# Shaping a nanobody against ketohydroxyglutarate aldolase

The target is ketohydroxyglutarate aldolase from Leptolyngbyaceae, possibly a single domain of it: MANLKVLVSVRDDYQERLPEVAQKLQTAGMQVDQWLVEIGVITGAIAAESISALSQIEGVADIELAEEYQLAPPESDLQ

The starting binder is a 121-residue nanobody (VHH): QVQLVESGGRLVQTGGSLRLSCAASGDIFSVYIYGWFRQAPGKEREFVAAILVRSGRLYYADSVAGRFTISRDNAKNTVALQMNSLKPEDTAIYYCAALVNLDSTEGYDYWGQGTQVTVSS

In silico complex, binder last:
Amino acid sequence: MANLKVLVSVRDDYQERLPEVAQKLQTAGMQVDQWLVEIGVITGAIAAESISALSQIEGVADIELAEEYQLAPPESDLQ
Amino acid sequence: QVQLVESGGRLVQTGGSLRLSCAASGDIFSVYIYGWFRQAPGKEREFVAAILVRSGRLYYADSVAGRFTISRDNAKNTVALQMNSLKPEDTAIYYCAALVNLDSTEGYDYWGQGTQVTVSS
Repeated sequence: MANLKVLVSVRDDYQERLPEVAQKLQTAGMQVDQWLVEIGVITGAIAAESISALSQIEGVADIELAEEYQLAPPESDLQ
Repeated sequence: QVQLVESGGRLVQTGGSLRLSCAASGDIFSVYIYGWFRQAPGKEREFVAAILVRSGRLYYADSVAGRFTISRDNAKNTVALQMNSLKPEDTAIYYCAALVNLDSTEGYDYWGQGTQVTVSS
């Protein structure tokens, strides 16, 4: 299980409701780290298997993931 | 570690145009958002424009929308702000900023030293 850093863009018509969207993201498993209120962007981290739930949240326009080397799946990590 | 250096600020007349450039160096492949901010004497720093690196989404403050254009040149690692139809109210020090750490809690991570733009009437 790996946490991925994420950037969530909020819909223009939800800009006045950023705290509400942020709370829903947290309930879905996102660690919300900050809000960039001028552009309606919320950043943080989430477990990889929980990412799809974020896209279903009312007010979410887009989700970007951090680019980083992915760890091998557990069964391929032989240490 | 990202270093940002703004350039292009100068004196221009009302109605004129000016292009600012921000040269980015260091761990630039980690940058998610480039932004332009400005601060006039005696005022708080205010948002001007931003570009999301991966999606290309563009954002502008209401006060500059339709007059300013933010863009990025990947080959030169630069972020530009094209400023048209300049007004005396646009007089400020303009700062380039970069967000690298998506789990930061204190806004943009790196800032340039600023470049002065002065618009005369």

All structures and outcomes here are computed, and none is measured. Numbering runs sequentially along each chain, without an antibody scheme.

The site centres on the target's strands, where hydrophobic L7 and neighbouring I39 lie among polar and acidic residues such as D33, Q34 and E64. Initially, binder I33 in CDR1 rests against target L7 and I39, while binder F47 (framework) and Y59 (CDR2) also meet I39. In CDR3, binder L102 covers target K5, V6, L7, T43 and A66. Each mutant is compared with the working design, the best one so far.

## 1. S30K and Y59W

With S30K in CDR1 and Y59W in CDR2, predicted binding is stronger. Binder Y59 lay against target I39. The larger tryptophan keeps that contact, reaches target V41 and hydrogen-bonds to the I39 backbone, while binder R57 gains a hydrogen bond to target S9. Position 30 has no lasting contact before or after, so tryptophan is the likelier contributor. Both replacements enter the working design.

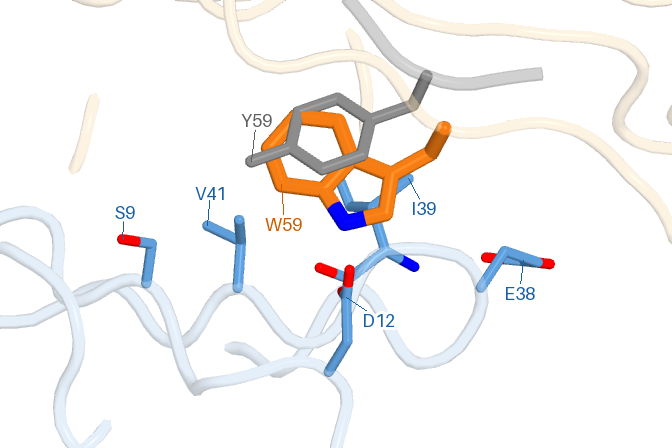
Y59W near target I39 and V41, with the old side chain gray, the new one orange and target residues blue. Each close-up shows one of several predicted models, with close polar atoms joined by dashes; the description keeps to bonds found in a majority of the models.

## 2. L52V and W59Y

This CDR2 mutant, L52V with W59Y, comes out behind in the prediction. Binder L52 lay against target L7 and E64, whereas the shorter valine only grazes E64. Tyrosine retains target I39 but gives up V41 and the backbone hydrogen bond. Binder R57 also loses its bonds to target S9 and V10. The thinner interface may explain the decline, and the working design stands.

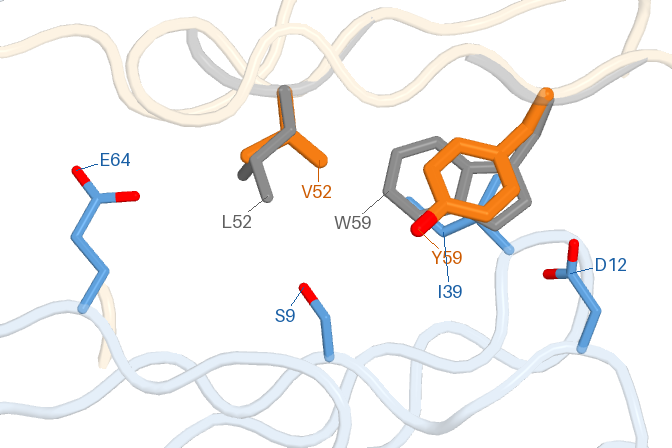
W59Y and L52V near target I39 and E64, with the old binder laid onto the new pose.

## 3. L52N, W59K, L99T and D103N

Combining L52N and W59K in CDR2 with L99T and D103N in CDR3 makes predicted binding far weaker. No reliable pose emerges. Binder L52 and W59 had covered target L7, I39 and V41, which polar side chains probably suit less well. Binder L99 only brushed the target, and D103 lay against target K5. The four effects cannot be separated, and the mutant is dropped.

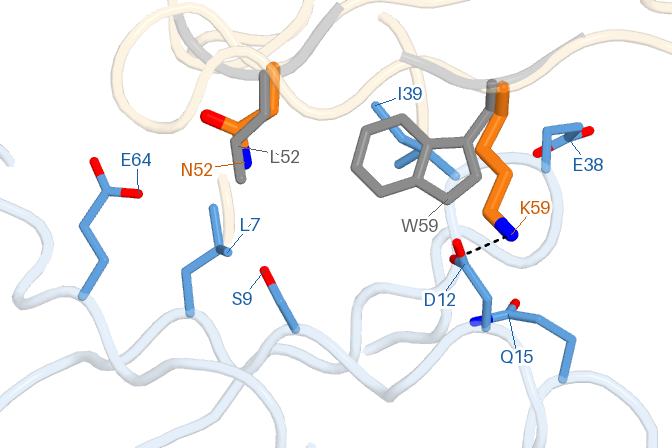
W59K and L52N beside target L7, I39 and E64.

## 4. A50L and T105G

A50L in CDR2 and T105G in CDR3 put the mutant far behind in the prediction. Its placement is uncertain, and the earlier contacts explain little: binder A50 just reached target I39, and T105 skimmed target D33 and Q34. Leucine may crowd a small space, or glycine may loosen the loop. Neither is kept.

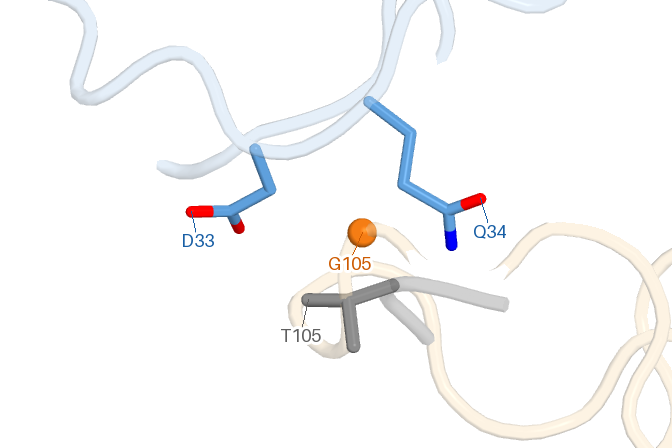
T105G beside target D33 and Q34.

## 5. Y32F, A50G, R57Y and D103F

Predicted binding is much weaker with Y32F, A50G, R57Y and D103F, which span all three CDRs. Binder R57 had hydrogen-bonded to target S9 and V10 and formed a salt bridge with D12, a charge pairing tyrosine cannot supply. The other replacements remove a hydroxyl near target L7 and A66, a methyl near I39 and a negative charge near K5. Without a dependable pose, no single cause stands out. The working design is unchanged.

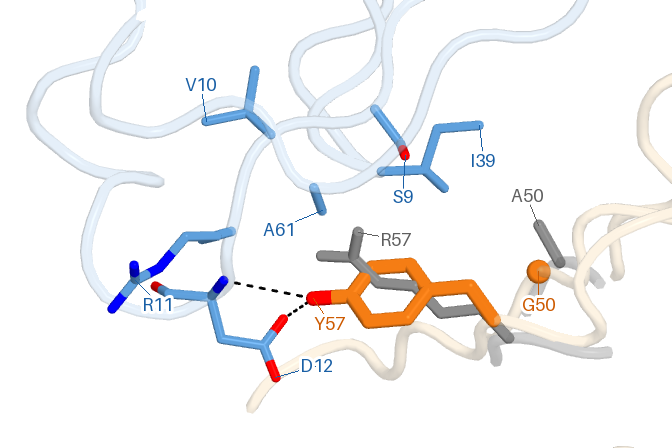
R57Y and A50G near target S9, V10, D12 and I39.

## 6. L52V, S55A, R57S and W59Y

The CDR2 replacements L52V, S55A, R57S and W59Y together come out ahead in the prediction. Locally, contacts shrink: binder V52 only skims the target, A55 and S57 have no stable partner, and Y59 keeps just target I39. Binder L102 also leaves target T43. The gains appear in CDR1, where K30 forms a salt bridge with target E64 and lies against E67, and Y32 reaches E64.

L52V and W59Y fell behind in mutant 2, so their effect seems to depend on positions 55 and 57, perhaps through a shift in how the binder sits. All four are carried forward.

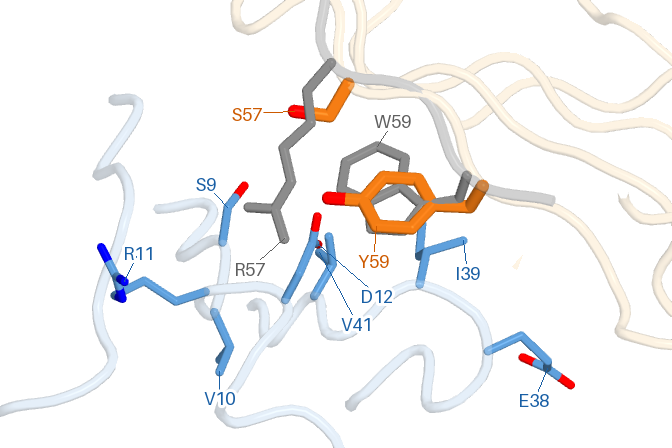
W59Y and R57S near target S9, D12, I39 and V41.

## 7. L102R and G107N

With L102R and G107N in CDR3, predicted binding becomes far weaker. The model finds no convincing arrangement. Arginine puts a positive charge where leucine covered target V6, L7 and A66, close to the positive K5. Asparagine may also constrain the backbone through which binder G107 hydrogen-bonded to target Q34. Both are discarded.

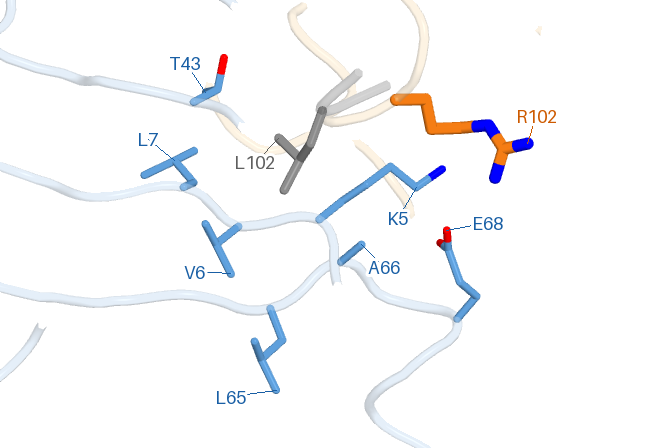
L102R near target K5, V6, L7 and A66, with the mutant laid onto the earlier design's pose.

## 8. K30S and I33V

The CDR1 pair K30S and I33V falls behind in the prediction. Serine loses the lysine's salt bridge to target E64 and its contact with E67. Valine, one carbon smaller than isoleucine, keeps target I39 but misses L7 and V41. Binder L102 regains a backbone hydrogen bond to target T43, apparently too little to compensate. The working design keeps K30 and I33.

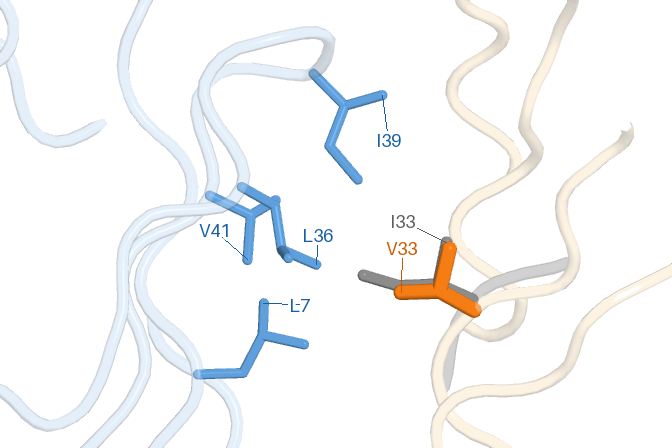
I33V among target L7, L36, I39 and V41.

## 9. I33M and E106Q

For I33M in CDR1 with E106Q in CDR3, predicted binding is much weaker. The complex has no well-defined pose. Flexible methionine may fit target L7, I39 and V41 less snugly than branched isoleucine. Binder E106 hardly met target Q34, although its charge could matter indirectly. The pair is set aside.

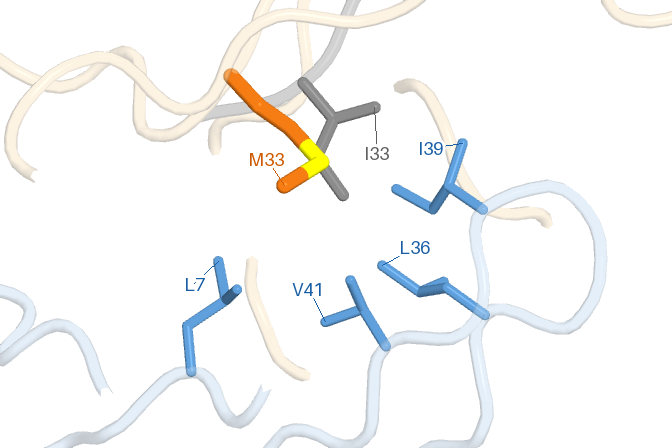
I33M facing target L7, I39 and V41.

## 10. I28T and D103S

I28T in CDR1 and D103S in CDR3 yield stronger predicted binding. Threonine meets target Y69, where isoleucine had no persistent contact. Serine gives up a salt bridge with target K5 and only brushes K5 and D33. Since aspartate sat near the like-charged D33 in the starting complex, a neutral residue may relieve repulsion, though neither replacement is tested alone. Both join the working design.

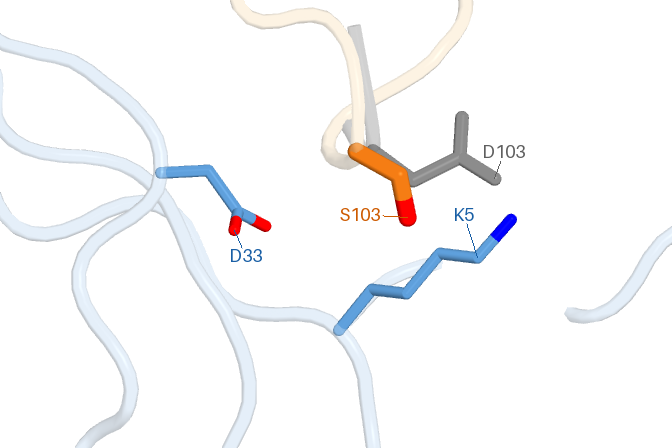
D103S beside target K5 and D33.

## 11. I33Y and S57R

The mutant carrying I33Y in CDR1 and S57R in CDR2 comes out ahead in the prediction. Tyrosine keeps target L7 and I39 and trades V41 for L36, its broad ring plausibly suiting this hydrophobic patch. Arginine restores the salt bridge to target D12 and the hydrogen bond to the V10 backbone, both out of serine's reach.

Nearby, binder A50 settles against target I39, and Y59 gains target Q15 and a hydrogen bond to the I39 backbone. Binder T105 loses target D33. Both replacements are retained.

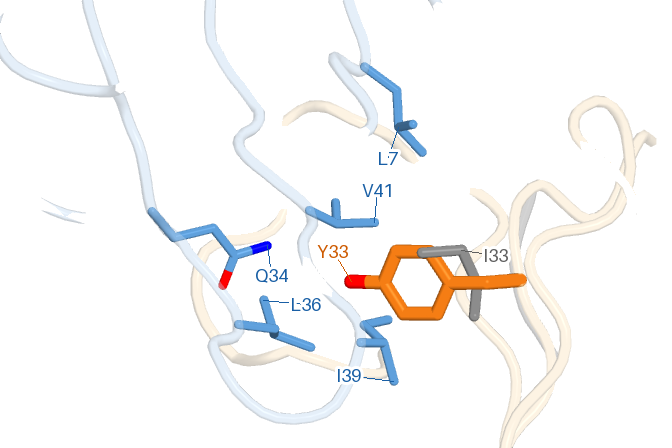
I33Y among target L7, L36, I39 and V41.

## 12. K30S and V52L

Restoring two starting residues, through K30S in CDR1 and V52L in CDR2, leaves predicted binding far weaker. No trustworthy pose remains. Binder K30 had been bridging to both target E64 and E67, which serine cannot do. Valine lightly touched target L7, S9, I39 and V41; leucine was accommodated earlier but might now crowd binder Y33. The working design stays.

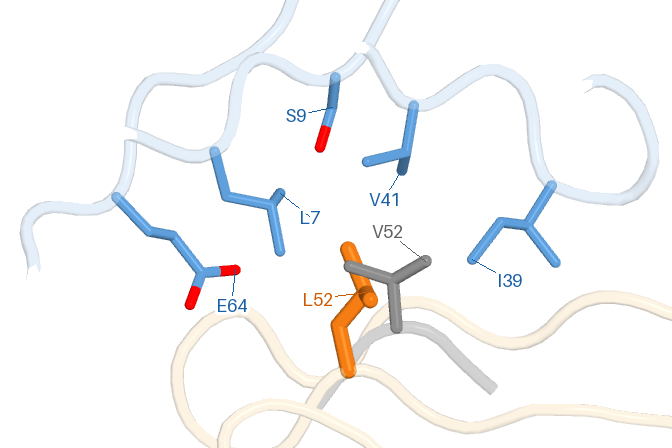
V52L near target L7, S9, I39 and V41.

## 13. E106F and Y108V

E106F and Y108V, both in CDR3, come out far behind in the prediction. The binder cannot be placed with confidence. Its Y108 rested on target L36, which valine may be too short to cover, while phenylalanine adds bulk where glutamate scarcely reached target Q34. Neither is adopted.

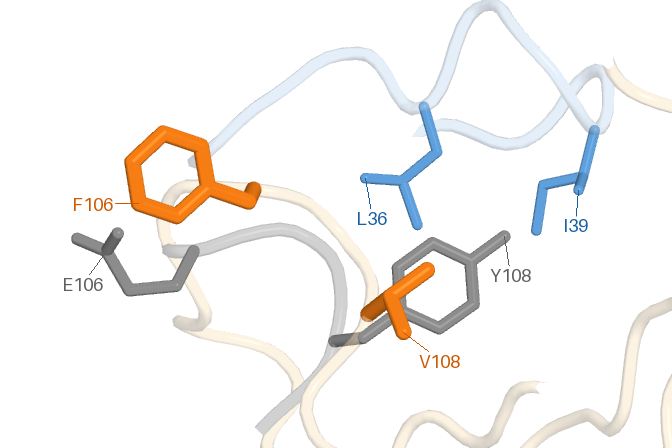
Y108V and E106F near target L36 and I39.

## 14. Y32K and L102Q

Predicted binding is far weaker after Y32K in CDR1 and L102Q in CDR3. The pose is unresolved. Binder Y32 lay on target L7, E64 and A66 and hydrogen-bonded to the E67 backbone, and binder L102 shared L7 and A66. Charged and polar substitutes probably cover this nonpolar surface poorly. The mutant is rejected.

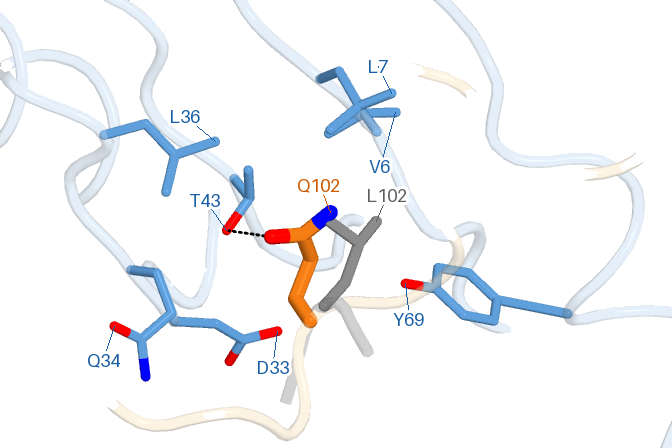
L102Q near target V6, L7, Q34 and T43.

## 15. L102V and Y108I

The CDR3 replacements L102V and Y108I also fall far behind in the prediction. No credible pose is found, although both new side chains are hydrophobic. Valine may not span target K5, V6, L7 and A66 as leucine did, and isoleucine lacks the ring that lay on target L36. Shape therefore seems to matter alongside hydrophobicity. Both are left out.

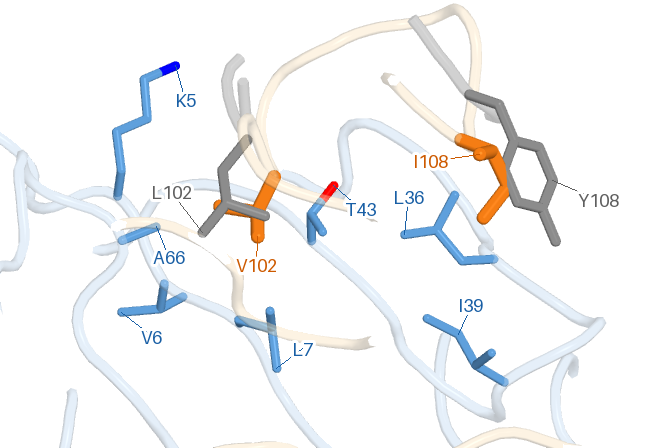
L102V and Y108I near target V6, L7, L36 and A66.

## 16. R54N and A55G

With R54N and A55G in CDR2, predicted binding is much weaker. Asparagine still touches target E64, but one hydrogen bond to D62 replaces arginine's salt bridge with D62 and its bond to the I63 backbone. Glycine loses alanine's faint contacts with target S9 and D62, and binder Y59 leaves target Q15. The lost charge pairing and a looser loop could both contribute. Neither replacement is kept.

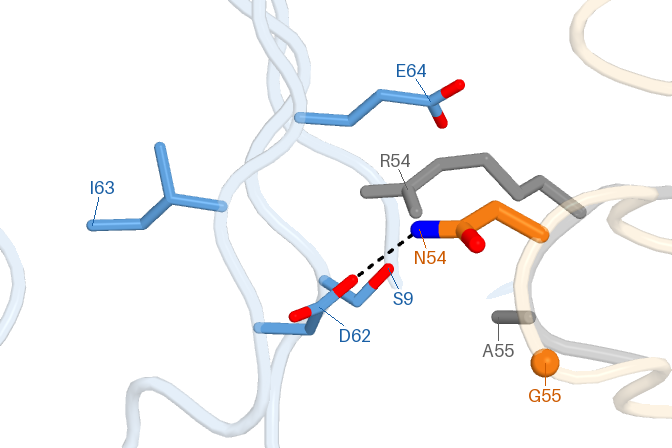
R54N and A55G near target S9, D62, I63 and E64.

## What the target wants

Mutant 11 is the best design overall, with a confidently modelled interface and far stronger predicted binding than the start. Its net replacements are I28T, S30K, I33Y, L52V, S55A and D103S.

Its sequence is: QVQLVESGGRLVQTGGSLRLSCAASGDTFKVYYYGWFRQAPGKEREFVAAIVVRAGRLYYADSVAGRFTISRDNAKNTVALQMNSLKPEDTAIYYCAALVNLSSTEGYDYWGQGTQVTVSS

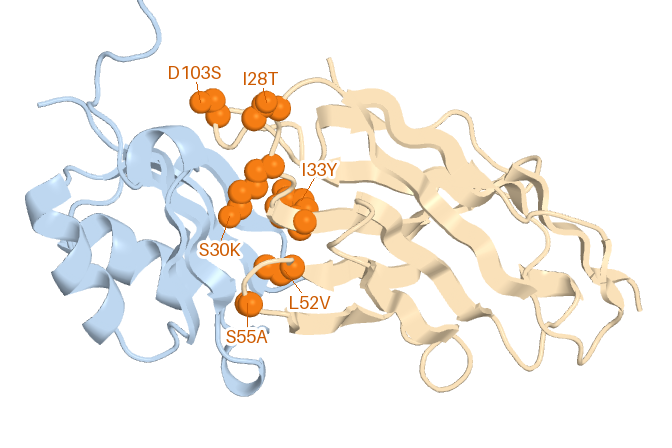
The final complex, with the target pale blue, the binder pale orange and side chains that differ from the start as orange spheres.

The predictions favor a hydrophobic centre bordered by positive charges. Binder Y32, Y33, L102 and Y108 together cover target V6, L7, L36 and A66, while binder Y33, F47, A50 and Y59 surround target I39. Aromatic rings suit these tyrosine positions, leucine suits 102, and small side chains fit at 50 and 52.

Around this centre, long basic side chains meet the target's acids: binder K30 pairs with E64 and E67, R54 with D62, and R57 with D12. In CDR3, the backbones of binder S104 and G107 hydrogen-bond to target Q34, and a small neutral residue serves at 103.

The predictions argue against polar or shorter residues at binder 102, losing the rings at 32 or 108, valine or methionine at 33, and removing the positive charges at 30 or 54. Every mutant combines replacements, so these preferences are inferences, and positions 52, 57 and 59 show how much they can depend on their neighbours.